User: What is the starting design, and how does it sit on its target?

The target, a DUF2274 domain-containing protein from Alphaproteobacteria: MSKLRITLPAEEKPVNLRVQLSAALYRDIELYAEILSVDHPGRSVEPQSLIAPMLENFITNDRSFREAKKRRLNGASP

The starting antibody Fv: VH: QVQLQESGAELVRPGASVKLSCKASGYTFTYFRMNWVKQRPGQGLEWIGNIHPGNDDTNYNQKFKDKATLTVDKSSNTAYIQLSSPTSEDSAVYYCTRGRFIFLYWGQGTTLTVSA VL: DIQLTQSPALMSASPGEKVTMTCSASSSVEYMYWYQQKPRSSPKPWIYLTSKLVSGVPARFSGSGSGTSYSLTISSMEAEDAATYYCQQHSGNVATFGGGTKLELK

Structure prediction before any mutation:
């Protein structure tokens, strides 16, 4: 039985950032949270909790970025 | 689940300052604006103002800027409205309601009577 | 501040009748919100973003409009619909309510 070459993945702590948002953008995030709260009665959706999922959604669905990422990984090493 | 529990009915003399309360539960108090709405007997709804408990940002209907003061106590999840120099015109039901654009959750209302 | 004028102030309808009430704004607003209030009860959110029904609101209700002219329609009146209806808008950091339309069962 050969030894696995993979060690446990390194634990990564969340990164805390402080960012400045325009008042108009934050107002739209608040409205987004209120719509979600209306659609799911009994739930209170916090506006701040939407920021990370919105960023993930954008990056995940950016086709050009996904393709560039594949090229970088495939060219990194054999 | 989300509940807004308002203080009991109040009877006050003209000029005697009064402070009404709204205790919130079932959500993160500091993330959502609390509004106050006045309704005189047999009449419509008047928006007084709101406060954001997380940063004390406060907005008032111009009609009420010199009448009402909105505050919060974050440690007790309670919003307050203080009415200065009450007159008979201030006799009404006062509602607290949570929301920025849509007022989704409402308290049961507090009846204030300002006697002559 | 934007003023909202509701018409009519009072109306009656028999079961099955179509009901339409209006809300006019003193200047253009982006969305209208509606609340139902029955005697001795707190207002209930009813319609949001002009045309979307709050969960639990019967499908016979609809909202429409844009700019300065908005309406709430009940396609077929039912006894439980007798109530006062308020429109509300939020412009900047200020909200305002209309004066209300009291709908009675005839």
């Amino acid at each position: 039985m050969s030894k696995l070459r993979i060690t446990l993945p390194a634990e990564e702590k969340p990164v805390n950032l402080r960012v400045q948002l325009s008042a108009a953008l934050y107002r739209d995030i608040e409205l987004y949270a209120e719509i979600l709260s209306v659609d799911h009665p009994g739930r209170s959706v916090e506006p701040q909790s939407l920021i990370a999922p919105m960023l993930e959604n954008f990056i995940t669905n950016d086709r050009s970025f996904r393709e560039a990422k594949k090229r970088r990984l495939n060219g990194a090493s054999p | 689940q989300v509940q807004l529990q308002e203080s009991g009915a109040e009877l006050v003399r003209p000029g005697a300052s009064v402070k009404l309360s709204c205790k919130a539960s079932g959500y993160t108090f500091t993330y959502f604006r609390m509004n106050w709405v006045k309704q005189r007997p047999g009449q419509g709804l008047e928006w007084i103002g709101n406060i954001h408990p997380g940063n004390d940002d406060t907005n008032y209907n111009q009609k009420f800027k010199d009448k009402a003061t909105l505050t919060v106590d974050k440690s007790s999840n309670t919003a307050y409205i203080q009415l200065s120099s009450p007159t008979s015109e201030d006799s009404a039901v006062y509602y607290c309601t949570r929301g920025r654009f849509i007022f989704l959750y409402w308290g049961q209302g507090t009846t204030l009577t300002v006697s002559a | 501040d934007i003023q909202l004028t509701q018409s009519p102030a009072l109306m009656s309808a028999s079961p099955g009748e179509k009901v339409t009430m209006t809300c006019s704004a003193s200047s253009s607003v982006e969305y209208m919100y509606w609340y139902q209030q029955k005697p001795r009860s707190s207002p209930k959110p009813w319609i949001y973003l002009t045309s979307k029904l709050v969960s639990g609101v019967p499908a016979r209700f609809s909202g429409s409009g844009s700019g300065t002219s908005y309406s709430l329609t009940i396609s077929s009146m039912e006894a439980e619909d007798a109530a006062t209806y308020y429109c509300q808008q939020h412009s900047g950091n200020v909200a305002t309510f209309g004066g209300g339309t009291k709908l009675e069962l005839k």

Advisor: All structures and outcomes here are computational predictions, not experimental measurements. Numbering is sequential along each chain.

CDR-H3 lies along a target helix. VH R100, F101 and I102 make backbone hydrogen bonds to target E34, R100 forms a salt bridge with E30, and F101 covers R27, E30, L31 and E34. VH L104 and VL Y48 meet V38, while CDR-H1 and VH R98 reach the target's S44–E46 loop.

User: VL L49, in CDR-L2, rests against target L31 and I35. What does L49I do?

Advisor: The modelled interface improves, and this variant becomes the reference. I49 keeps only I35, but VL Y31 now meets target L31 and VL V54 meets V38. Isoleucine's different branching may let its neighbours settle onto this hydrophobic patch.

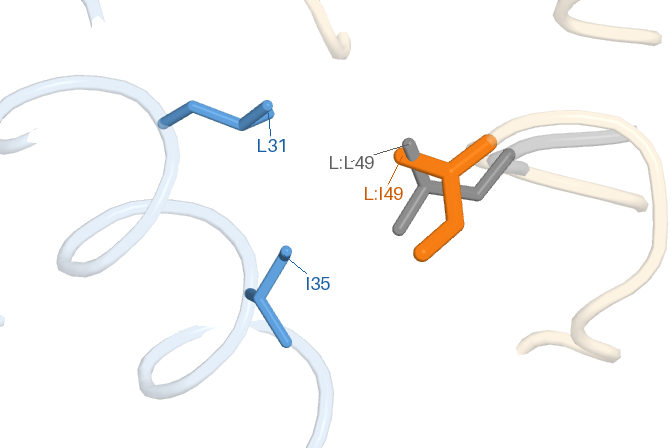
VL L49I beside target L31 and I35, with the old side chain gray, the new one orange and target residues blue. Only one of the repeated predictions is pictured each time, with dashes for its possible hydrogen bonds; some don't hold up in repeat predictions, and the text doesn't count them.

User: What about VH G26L with F101K? G26 has no lasting contact, while F101 covers target R27, E30 and L31.

Advisor: A large predicted loss, with no reliable placement of the antibody. Trading a central aromatic ring for a charge near R27 is a plausible cause, though replacing the flexible glycine could also matter.

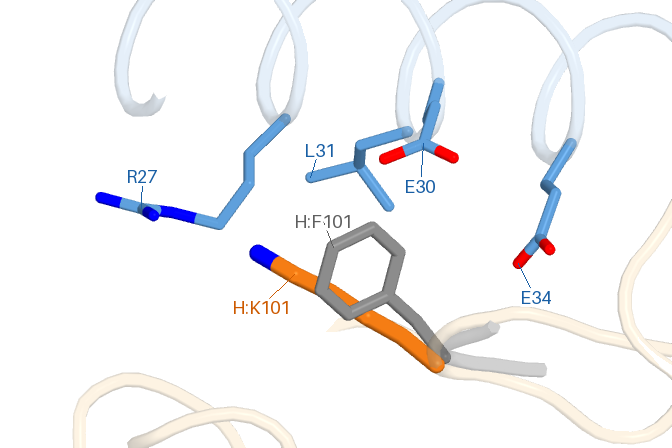
VH F101K, overlaid on the earlier design's pose, with target R27, E30, L31 and E34.

User: VH F32 spans target S44, V45 and E46, and VL Y33 grazes L31. How do F32V and Y33N fare together?

Advisor: Computed binding holds about level, so the reference stays. V32 reaches only E46, and N33 makes no lasting contact. New polar contacts, including VH T28 to E46 and VH R33 to E30, may compensate.

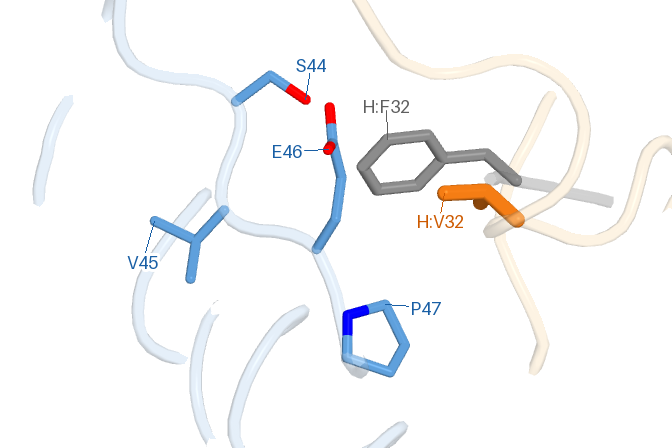
VH F32V with target S44, V45, E46 and P47.

User: And VL Y33W alone, at that position skimming target L31?

Advisor: The prediction hardly moves. The larger ring does lie against L31, but that brings no clear benefit and is not kept.

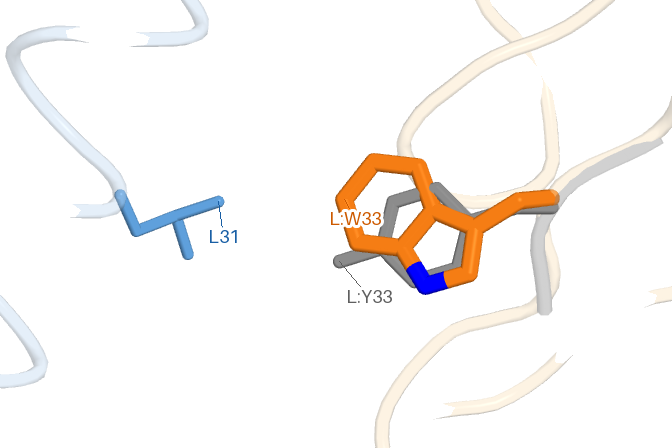
VL Y33W with target L31.

User: VH Y31 touches target E46 and Q48, and VH G99 brushes E34. What comes of Y31K with G99N?

Advisor: A predicted gain, and both swaps enter the reference. K31 lies against E46, where a positive charge plausibly suits the acid, and N99 contacts E34. VH I102 also reaches I35, and VH R33 pairs with E30. The swaps' separate shares are unknown.

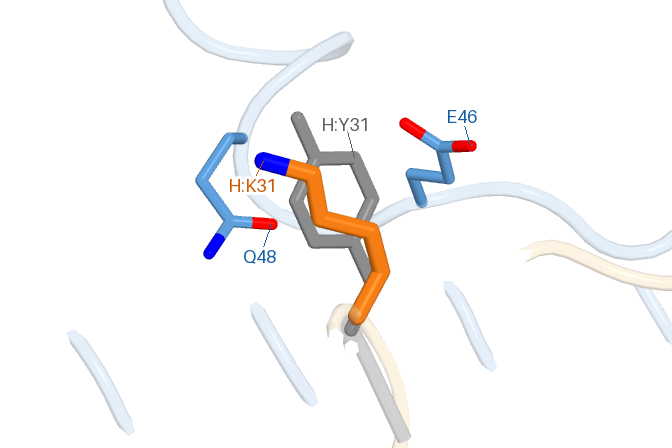
VH Y31K with target E46 and Q48.

User: VL I49 touches target I35, and VL N93 only skims R27. What about I49L with N93D?

Advisor: The modelled interface is about as good as before, and neither is kept. D93 forms a salt bridge with R27, while L49 regains target L31 and VL Y31 loses it.

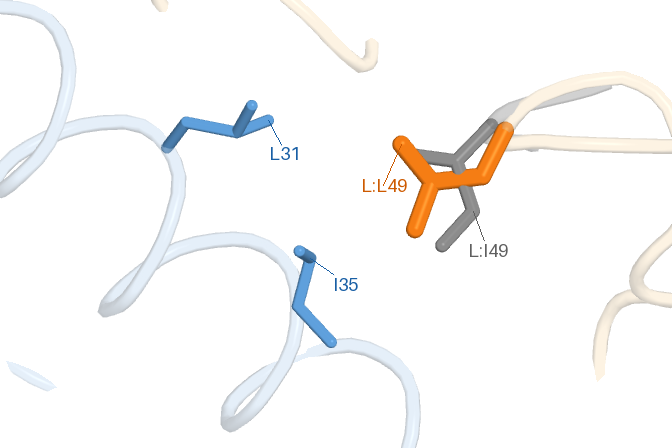
VL I49L with target L31 and I35.

User: VH I102 contacts target L31, E34, I35 and V38. Framework residue VL Y48 meets I35 and V38 and hydrogen-bonds to D39. What happens with I102S and Y48M?

Advisor: Computed binding goes down. S102 hydrogen-bonds to E34 but gives up the hydrophobic contacts, and M48 retains only V38. A new salt bridge from VL K52 to D39 seems too little to offset the reduced nonpolar cover.

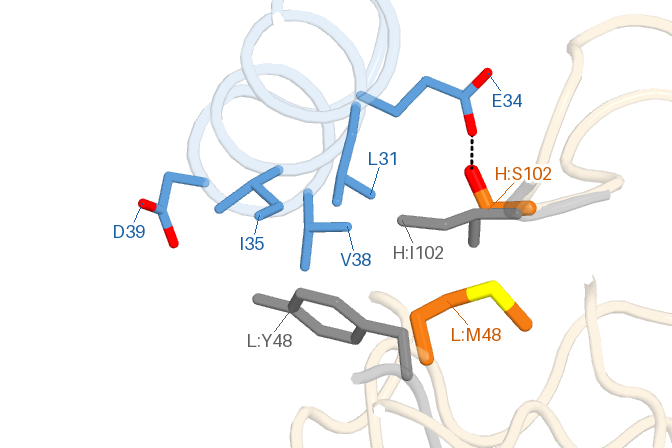
VH I102S and VL Y48M with target L31, E34, I35, V38 and D39.

User: Suppose VH N99, against target E34, and VL I49, against I35, revert through N99G and I49L?

Advisor: The modelled interface deteriorates. G99 scarcely reaches E34, VH I102 loses I35, and the VH R33 salt bridge disappears. Since I49L was tolerated alongside N93D, suspicion falls on N99G, though it is not isolated.

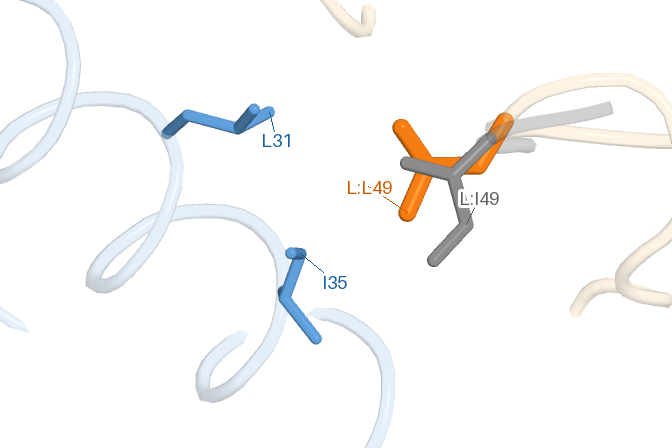
VL I49L with target L31 and I35.

User: What does VL N93D do by itself, given N93's faint contact with target R27?

Advisor: There is no appreciable predicted change, so N93 stays. The salt bridge with R27 forms again, perhaps only repaying the cost of pulling the charges from water.

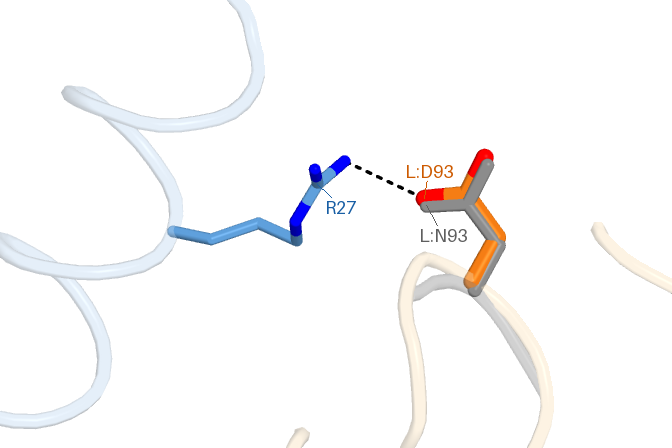
VL N93D with target R27.

User: And VH K31Y with VL N93S? K31 lies against target E46, and N93 grazes R27.

Advisor: That pair gives a predicted loss. Y31 still touches E46, while S93 has no stable contact. Losing the positive charge near E46 may be responsible, but the serine could contribute.

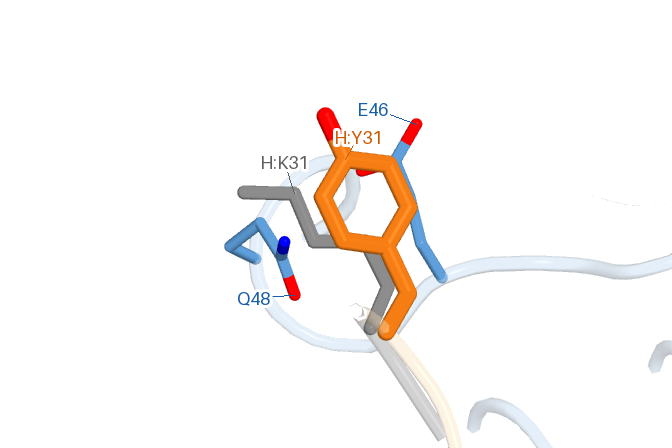
VH K31Y with target E46 and Q48.

User: VH R33 forms a salt bridge with target E30, and VL H90 has no regular contact. What follows from R33I with H90V?

Advisor: Computed binding goes up, making this the reference. I33 only brushes E30, and V90 stays off the target. VH R100 now lies against E30, and its unfavourable approach to target R27 disappears. Less crowding of positive charge may help, but neither swap is tested alone.

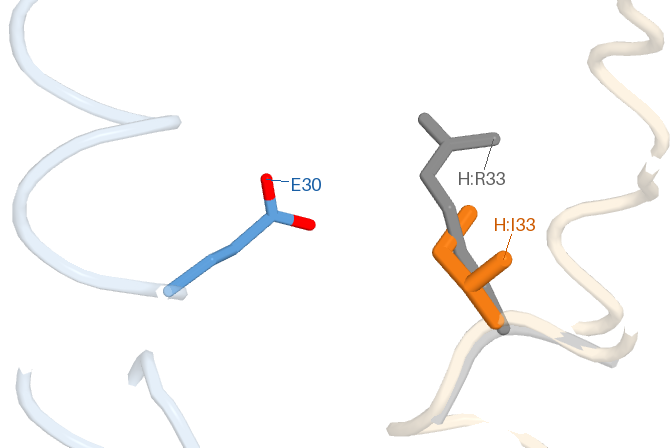
VH R33I with target E30.

User: VH L104 sits against target S37 and V38. How does L104M compare?

Advisor: It comes out roughly even in the prediction and is not adopted. M104 keeps only V38, and VL Y48 loses its hydrogen bond to D39, apparently at little cost.

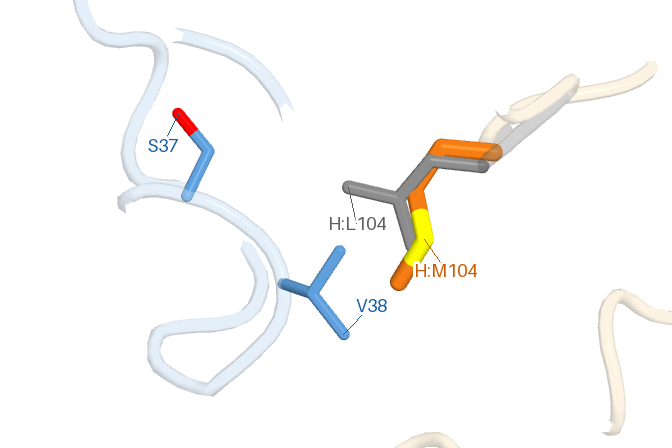
VH L104M with target S37 and V38.

User: In this reference, VH K31 touches target E46 and hydrogen-bonds to Q48, and VH N99 meets E34. What about K31Y with N99G?

Advisor: The result is a predicted loss. Y31 touches E46 and Q48 without the hydrogen bond, G99 nearly leaves E34, and VH I102 loses L31. This supports keeping K31 and N99 as a pair.

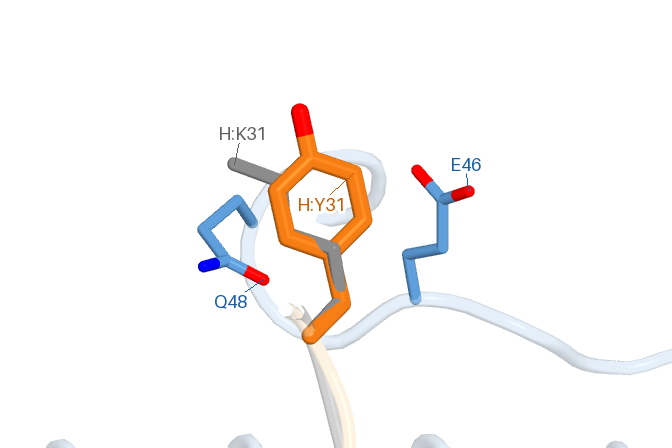
VH K31Y with target E46 and Q48.

User: VH F101 covers target R27, L31 and E34, and VH L104 meets S37 and V38. What do F101W and L104I do?

Advisor: The modelled interface deteriorates. W101 adds E30 and a hydrogen bond to R27's backbone, while I104 loses S37. The contacts don't readily explain this, since methionine also lost S37 without a clear penalty.

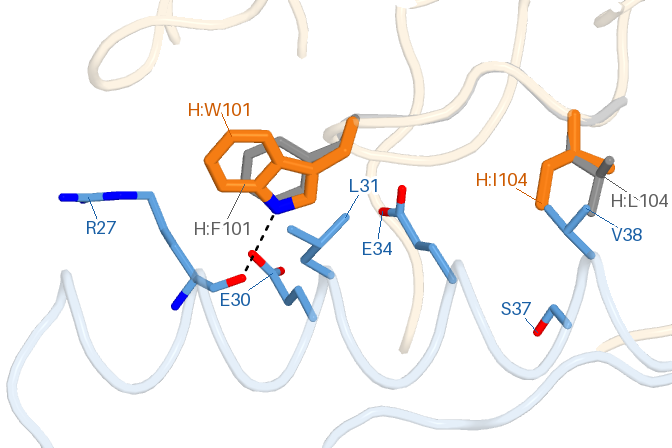
VH F101W and L104I with target R27, E30, L31, E34, S37 and V38.

User: VH R98 hydrogen-bonds to target S44, and VH I102 lies among L31, E34, I35 and V38. What about R98Y with I102L?

Advisor: Computed binding drops sharply, and no trustworthy arrangement of the complex emerges. Both swaps alter CDR-H3, so either might disturb the loop shape that holds E34.

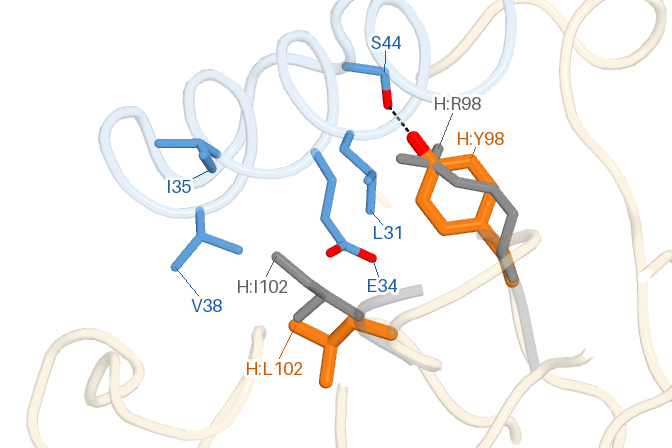
VH I102L and R98Y with target L31, E34, I35, V38 and S44.

User: VH Y27 skims target S44, and VH F32 spans S44, V45 and E46. How do Y27I and F32Y fare?

Advisor: They bring a predicted loss. Both positions keep their contacts, but VH R98 loses its hydrogen bond to S44. A small shift in CDR-H1 could be the reason.

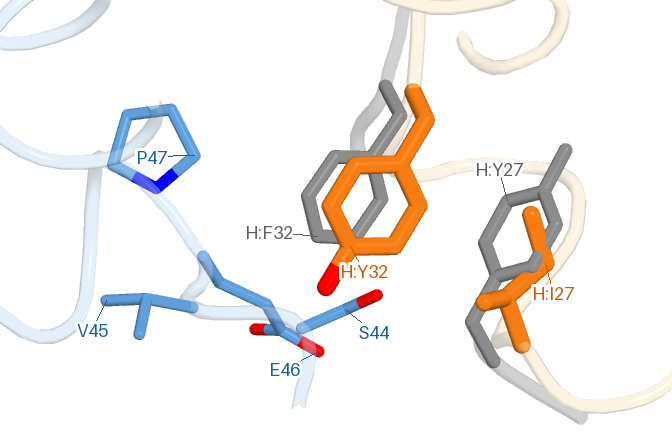
VH F32Y and Y27I with target S44, V45, E46 and P47.

User: VL S55 just reaches target P41. What does S55N do?

Advisor: Computed binding is essentially unchanged, and the reference stands. N55 meets P41 and hydrogen-bonds to V38's backbone, but these contacts, probably at the interface's edge, add little.

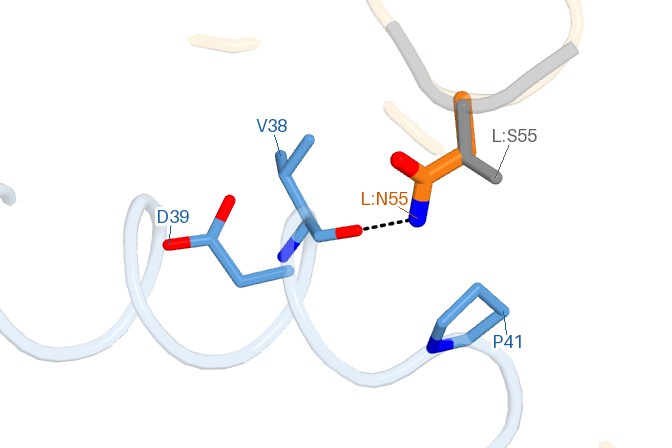
VL S55N with target V38, D39 and P41.

User: Which design is best overall?

Advisor: The one carrying VH Y31K, R33I and G99N with VL L49I and H90V. It shows a large predicted gain over the start, with moderate confidence in the modelled interface.

Its sequence: VH: QVQLQESGAELVRPGASVKLSCKASGYTFTKFIMNWVKQRPGQGLEWIGNIHPGNDDTNYNQKFKDKATLTVDKSSNTAYIQLSSPTSEDSAVYYCTRNRFIFLYWGQGTTLTVSA VL: DIQLTQSPALMSASPGEKVTMTCSASSSVEYMYWYQQKPRSSPKPWIYITSKLVSGVPARFSGSGSGTSYSLTISSMEAEDAATYYCQQVSGNVATFGGGTKLELK

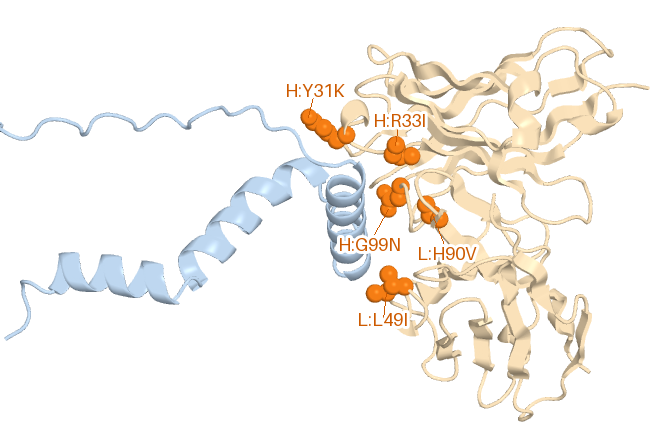
The final complex, with the target pale blue, the binder pale orange and side chains that differ from the start as orange spheres.

User: What does this target want from a binder?

Advisor: The predictions favor a CDR-H3 whose backbone holds target E34, with VH R100 pairing with E30 and N99 alongside. Target L31, I35 and V38 suit hydrophobic cover from VH F101, I102 and L104 and from VL Y48 and I49, although methionine at VH 104 and, in one background, leucine at VL 49 are tolerated. Near the target loop, they favor a positive VH K31 by E46 and Q48, with VH R98 bonded to S44. VH I33 with VL V90 is preferred to the original pair, despite the lost salt bridge.

They argue against disturbing VH R98, F101 or I102, with the caveat that each was changed only alongside another swap. Extra contacts at VL 33, 55 and 93 bring no clear predicted benefit.